Student: How can a nanobody grip a surface that mixes acidic side chains with greasy and aromatic ones? The target is an SMI1/KNR4 family protein from Gimesia fumaroli.

Target: MTPYYKSMQKSVTRLIEQLNQYQKDSSILEVKEEWLAEIENKYPRMPEDLKELYLTLGYGSIASSSYMIHIPTEPDEIYDEETAKGLEGILIVGDDFSGTCEAYNAKQGWLFGTIGSHGQFEEYGPEVPGLVHFLIDWFVEDK

Starting nanobody: QVQLVESGGGLVQPGRSLRLSCAASGYDIDKMFVAWYRQAPGKQRELVASISSQFPAGYADSVKGRFTISRDNGKNTVYLQMNSLKPEDTAVYYCNVWGRGYWGQGTQVTVSS

Predicted structure:
Amino acid sequence: MTPYYKSMQKSVTRLIEQLNQYQKDSSILEVKEEWLAEIENKYPRMPEDLKELYLTLGYGSIASSSYMIHIPTEPDEIYDEETAKGLEGILIVGDDFSGTCEAYNAKQGWLFGTIGSHGQFEEYGPEVPGLVHFLIDWFVEDK
Amino acid sequence: QVQLVESGGGLVQPGRSLRLSCAASGYDIDKMFVAWYRQAPGKQRELVASISSQFPAGYADSVKGRFTISRDNGKNTVYLQMNSLKPEDTAVYYCNVWGRGYWGQGTQVTVSS
């Protein structure tokens, strides 16, 4: 038994507790700590709540594929070359399978936002500061 | 125009193997984030395996150690090798590029004695 542990942020705990009800309808894959370290080496100061979400939950499909949590993914793994060039430094972290994605602008303060069907990034406001908060709204509060 | 075509499904006895293929046309998937999903009768679509150019392949716990996802460089094709098949693996299997909503028709895998 290790004598050390780190408290998880309340928002991450809250989200994980809510997602437990979808466990049978979810397919979650493990995220390794070194993968996040590799991303943070290229894009410093990844949000702590985001790292905690990945290392506690993982990535994959949630609630019968109603939402997909991505490892932070470069645009050229998802979009054609021309579109991806317009999204440099925008890391995709989720999608609802409708053609829109959630993403962070990792080269500009990890500001959280969306990429619409037109392939352009648009920031959410401060009331939705990150993926954890977005998912709480998605699965808990909003319809 | 983008098309993903799954193939390689069939009817097999428990314990046997199948290899599924996901071939793309109109879109280069050799470096893309590609995943295999499955949908059993009366159930929702679930993620089975994923492959990325950046990170090692990922697998759902229910298939870990039995399934292997891979790609063949230059053939624009992703594979799912399915070993030690069980009746609960029975489903239509789909491949998809994450974030783009490109889905194929799927390929049926049926495992029964």
């Amino acid at each position: 038994m290790t004598p050390y542990y780190k408290s998880m942020q309340k928002s991450v705990t809250r989200l994980i507790e809510q997602l437990n009800q979808y466990q049978k309808d979810s397919s979650i894959l493990e995220v390794k700590e070194e993968w996040l370290a590799e991303i943070e080496n290229k894009y410093p100061r990844m949000p702590e709540d985001l790292k905690e979400l990945y290392l506690t939950l993982g990535y994959g499909s949630i609630a019968s594929s109603s939402y997909m949590i991505h490892i932070p993914t470069e645009p050229d793994e998802i979009y054609d070359e021309e579109t991806a060039k317009g999204l440099e430094g925008i890391l995709i972290v989720g999608d609802d399978f409708s053609g829109t994605c959630e993403a962070y602008n990792a080269k500009q303060g990890w500001l959280f936002g969306t990429i619409g069907s037109h392939g352009q990034f648009e920031e959410y406001g401060p009331e939705v500061p990150g993926l954890v908060h977005f998912l709480i709204d998605w699965f808990v509060e909003d319809k | 125009q983008v098309q993903l075509v799954e193939s390689g499904g069939g009817l097999v006895q428990p314990g046997r193997s199948l290899r599924l293929s996901c071939a793309a046309s109109g879109y280069d998937i050799d470096k893309m984030f590609v995943a295999w999903y499955r949908q059993a009768p009366g159930k929702q679509r679930e993620l089975v395996a994923s492959i990325s150019s950046q990170f090692p392949a990922g697998y759902a716990d229910s298939v870990k150690g039995r399934f292997t996802i891979s790609r063949d460089n230059g053939k624009n094709t992703v594979y799912l090798q399915m070993n030690s098949l069980k009746p609960e693996d029975t489903a239509v299997y789909y491949c998809n590029v994450w974030g783009r909503g490109y889905w194929g028709q799927g390929t049926q895998v049926t495992v029964s004695s």

Tutor: It must bury the greasy patches without stranding the charges. The binder's CDR1 meets target E77 and I78, CDR2 reaches W35 and E77, and CDR3 covers M68 and H70. Numbering is sequential along each chain, rather than an antibody scheme. All structures and outcomes here are computed, not measured.

Student: How do the binder changes Y27L and G58R together affect binding?

Tutor: They erode predicted binding. In CDR1, leucine lacks the hydroxyl for Y27's hydrogen bond to the target's I78 backbone. In CDR2, arginine gains packing on target W35 and Y59, but the pair is not carried forward.

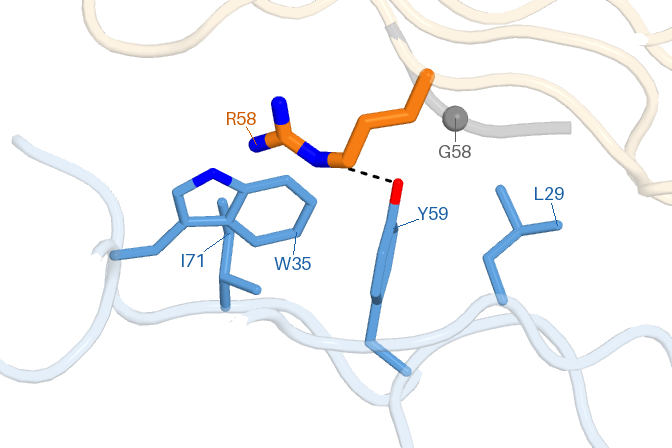
G58R near target L29, W35, Y59 and I71, with the old side chain gray, the new one orange and target residues blue. In every panel, a dashed line is a polar contact in that particular model; the text counts only contacts that most of the models share.

Student: Is the Q54L mutant an upgrade or a downgrade?

Tutor: Neither; a predicted sideways move. Both side chains at this CDR2 position only graze target E74 and E77, so the starting design remains the running best.

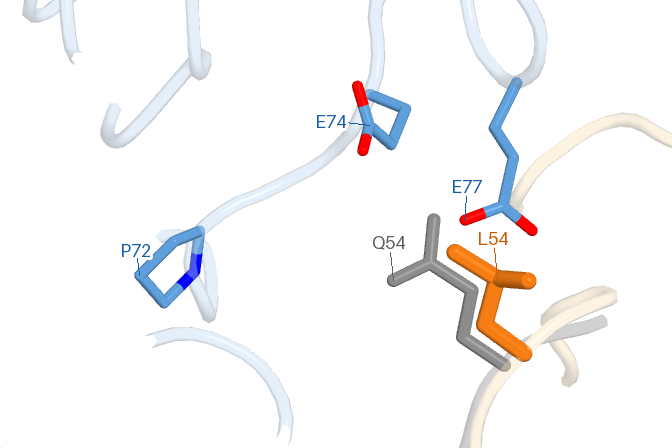
Q54L beside target P72, E74 and E77.

Student: Is F33Y with P56N bad news?

Tutor: Yes, predicted binding falls. In CDR1, tyrosine keeps the backbone hydrogen bond to target E77 and adds packing on T73. In CDR2, polar asparagine largely gives up proline's contact with target W35. Either change could be responsible.

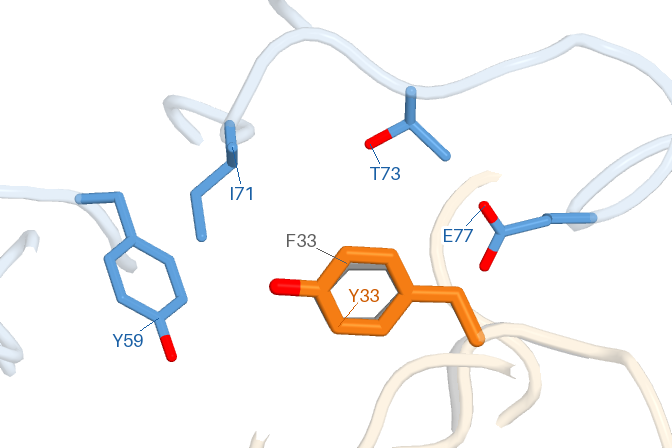
F33Y with target Y59, I71, T73 and E77.

Student: What do G58Q and G99T do together?

Tutor: They sharply erode predicted binding, leaving no reliable bound structure. Both glycines sit close to the target, binder G99 in CDR3 near H70 and D95, so crowding is one possible cause.

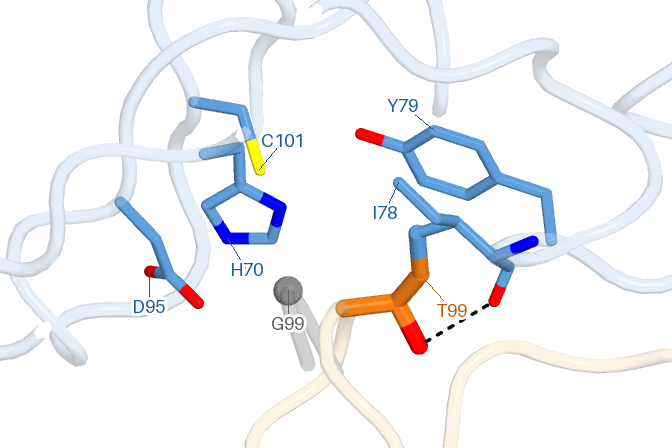
G99T among target H70, I78, Y79, D95 and C101.

Student: Upgrade or downgrade for S53A with P56L?

Tutor: A predicted downgrade. In CDR2, alanine loses serine's side-chain hydrogen bond to target E77, while leucine still rests on W35. CDR1 also loses contacts with target I78, and the blame cannot be divided.

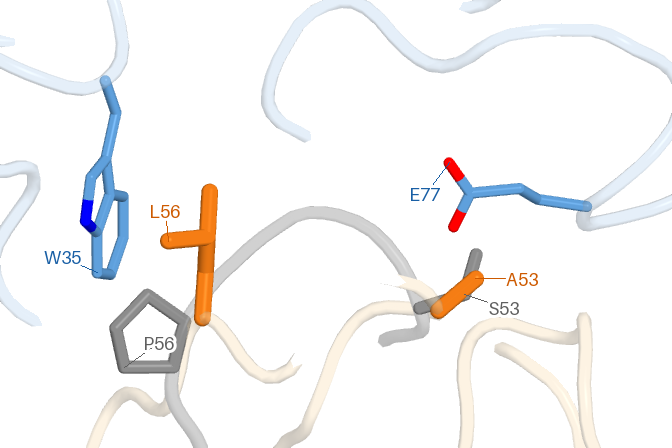
S53A and P56L with target W35 and E77.

Student: Does F55L hurt?

Tutor: It is predicted neither to hurt nor to help. Leucine in CDR2 loses target I39 but still covers W35 and I71, which apparently suffices. Phenylalanine stays.

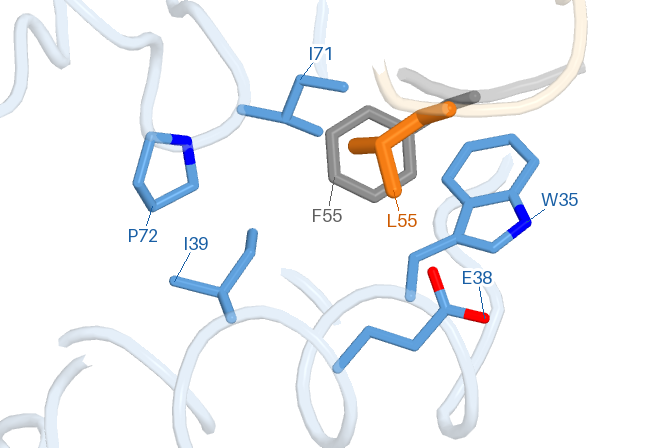
F55L facing target W35, E38, I39, I71 and P72.

Student: How does M32K change binding?

Tutor: It boosts predicted binding, giving a new running best. Like methionine, this CDR1 lysine lies against target E77 and I78, but it also reaches D76 and hydrogen-bonds to its backbone. A positive tip probably suits this acidic stretch.

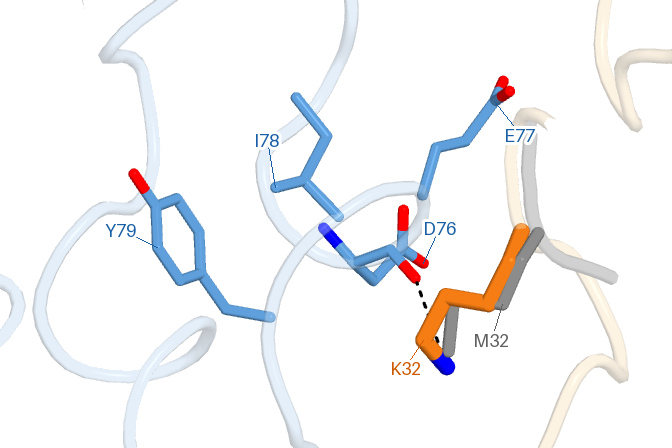
M32K beside target D76, E77, I78 and Y79.

Student: Which way does K32D go?

Tutor: It is a large predicted downgrade, with no trustworthy pose. Aspartate is too short to mimic lysine's packing and is probably repelled by target D76 and E77. Lysine stays.

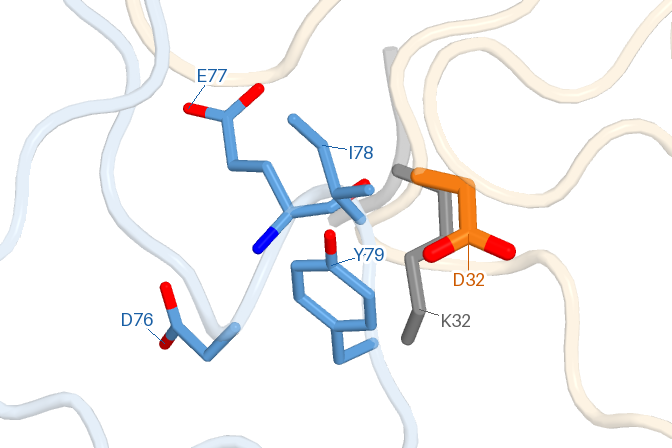
K32D beside target D76, E77, I78 and Y79.

Student: Is W98V bad news?

Tutor: No, the prediction is good news, and this becomes the running best. Valine in CDR3 gives up tryptophan's contact with target Y59 but keeps M68 and H70. Binder L47 now reaches target M68 and S61, suggesting that less bulk lets the surfaces settle together.

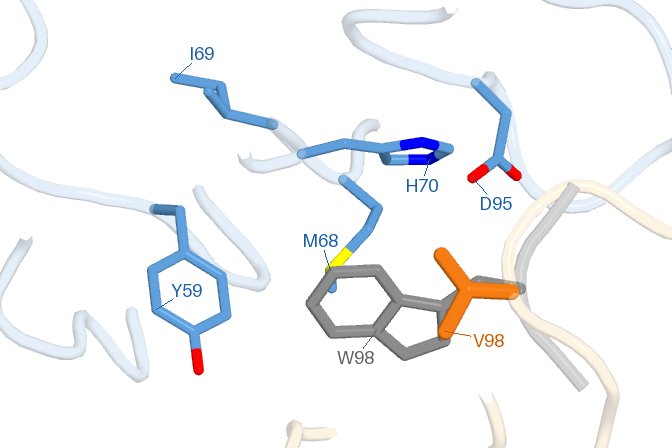
W98V with target Y59, M68, I69, H70 and D95.

Student: What does S50A do?

Tutor: It leaves predicted binding about as is. CDR2 loses a hydrogen bond to target Y59, which seems to be worth little. Serine is retained.

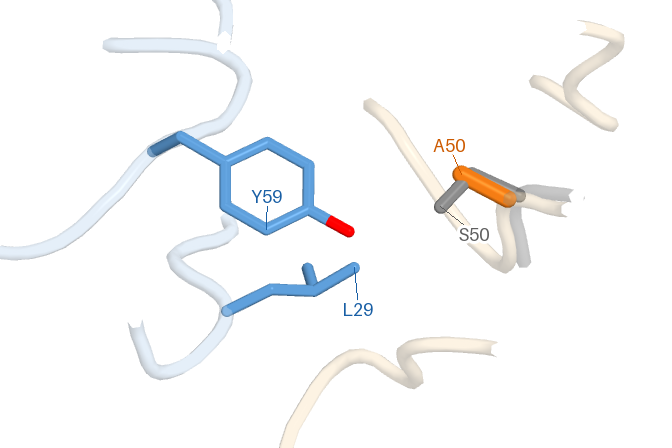
S50A near target L29 and Y59.

Student: Is P56V an upgrade or a downgrade?

Tutor: A predicted downgrade, as valine loses steady contact with target W35. The earlier leucine mutant kept that contact and also fell, so proline's loop-stiffening ring may matter too.

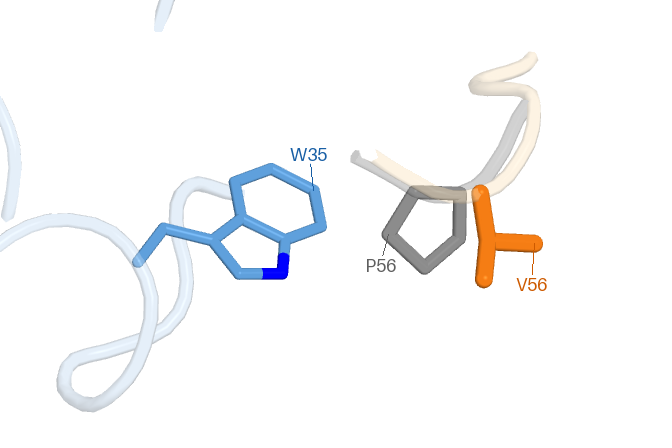
P56V next to target W35.

Student: Is G101D bad news?

Tutor: Neither good nor bad, by prediction. Glycine in CDR3 only brushes the target, and aspartate adds packing on target S98 without evident benefit. The running best stands.

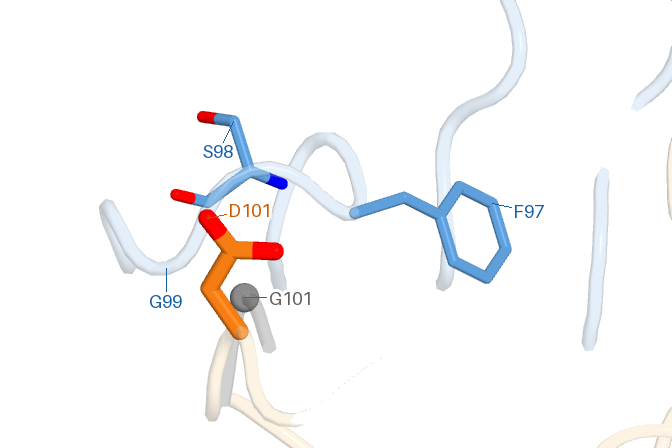
G101D near target F97, S98 and G99.

Student: And what does G101F do?

Tutor: It erodes predicted binding. Phenylalanine also meets target S98, but binder V98 leaves target M68 and binder F33 leaves T73. Other contacts form, yet the larger ring may disturb the fit.

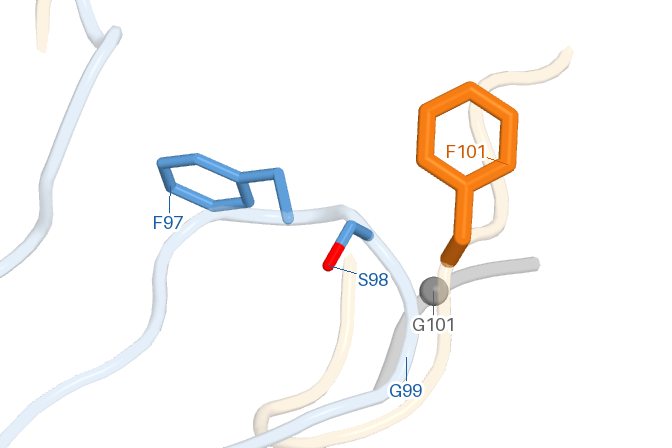
G101F near target F97, S98 and G99.

Student: Upgrade or downgrade for the binder's Y59K with G99L?

Tutor: A large predicted downgrade. Lysine in CDR2, like tyrosine, scarcely meets target L29. Leucine presses against target H70, I78, I92 and D95, but glycine's backbone hydrogen bond to D95 in the running best is gone. Either change could contribute.

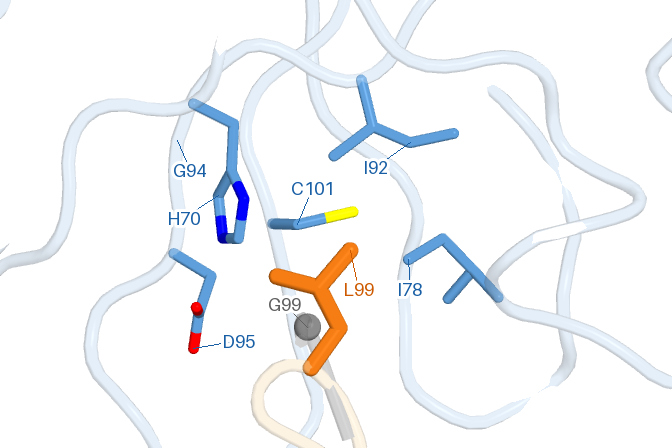
G99L among target H70, I78, I92, G94, D95 and C101.

Student: Does F55L with Y59R hurt?

Tutor: Yes, predicted binding drops steeply. Leucine again loses target I39, arginine only skims L29, and binder L47 lets go of target S61 and M68. F55L alone was neutral on an earlier design, so suspicion falls on Y59R, though its own contacts don't explain the drop.

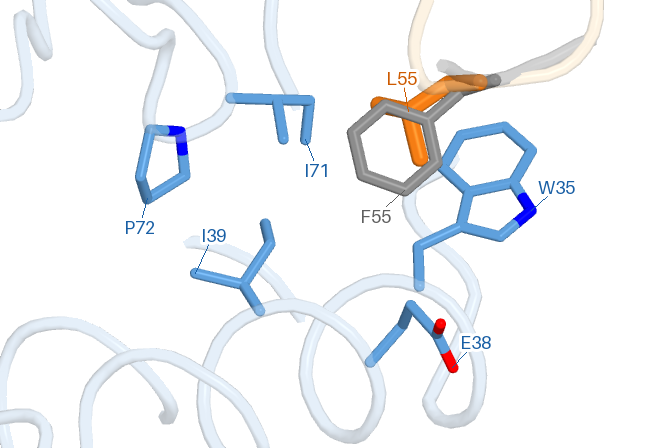
F55L facing target W35, E38, I39, I71 and P72.

Student: How does G99H alone change binding?

Tutor: It erodes predicted binding. Histidine lies against target I78 and Y79, but the backbone bond to D95 disappears, as does binder K32's bond to target D76. Glycine probably allows a closer approach here than any tested replacement.

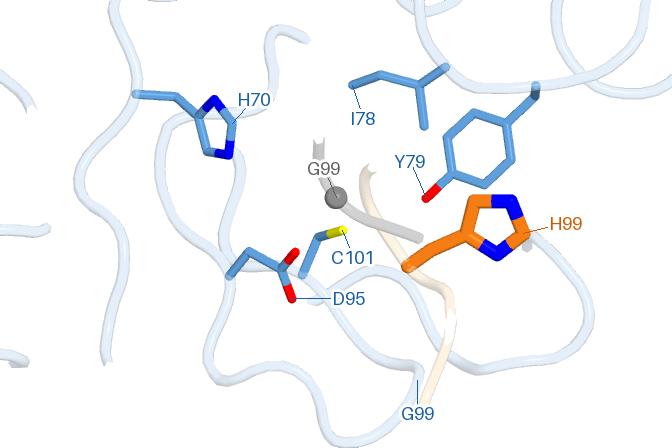
G99H with target H70, I78, Y79, D95, G99 and C101.

Student: Is S52T with S53K an upgrade or a downgrade?

Tutor: A predicted upgrade, and both are kept. In CDR2, threonine, like serine, hardly engages target E77. Lysine trades serine's side-chain hydrogen bond to E77 for packing, keeps the backbone bond, and forms a salt bridge with target D76. Binder Q54 also gains a hydrogen bond to target E38. The charge pairing is a plausible cause, but neither change is tested alone.

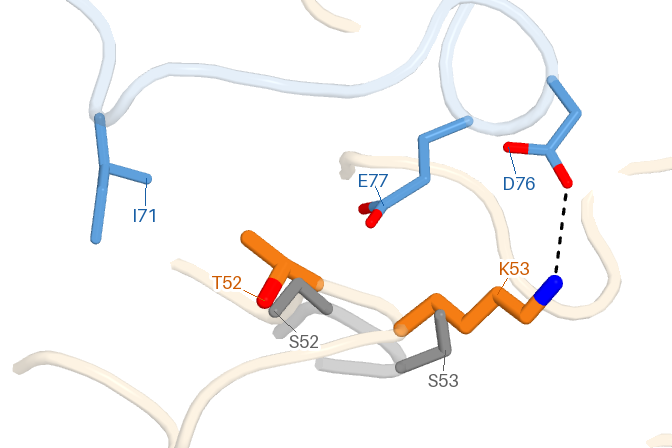
S53K and S52T with target I71, D76 and E77.

Student: Which design is best overall?

Tutor: The one carrying M32K, S52T, S53K and W98V, predicted to bind far better than the start, with a confidently modelled interface.

Final nanobody: QVQLVESGGGLVQPGRSLRLSCAASGYDIDKKFVAWYRQAPGKQRELVASITKQFPAGYADSVKGRFTISRDNGKNTVYLQMNSLKPEDTAVYYCNVVGRGYWGQGTQVTVSS

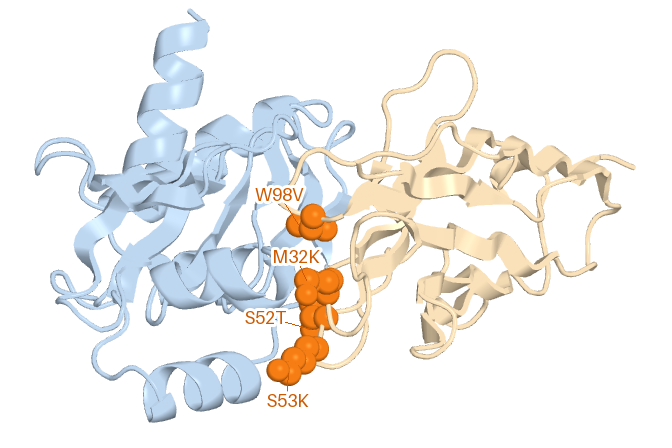
The final complex, with the target pale blue, the binder pale orange and side chains that differ from the start as orange spheres.

Student: So what does this target want from a binder?

Tutor: The predictions favor long, positive side chains facing target D76 and E77: lysine at binder 32, and probably at 53. Over target M68 and H70, they favor compact valine at binder 98 rather than tryptophan. Target W35 suits proline at binder 56 and a hydrophobic side chain at 55, while glycine at binder 99 lets the backbone reach target D95.

Binder Y27 and F33 hydrogen-bond to the target's I78 and E77 backbone, and framework Y37, L47 and W103 cover hydrophobic patches that include target L29 and F97. The predictions argue against aspartate at binder 32, bulk at 99 or 101, and, less certainly, replacing the binder's Y59 with a positive residue.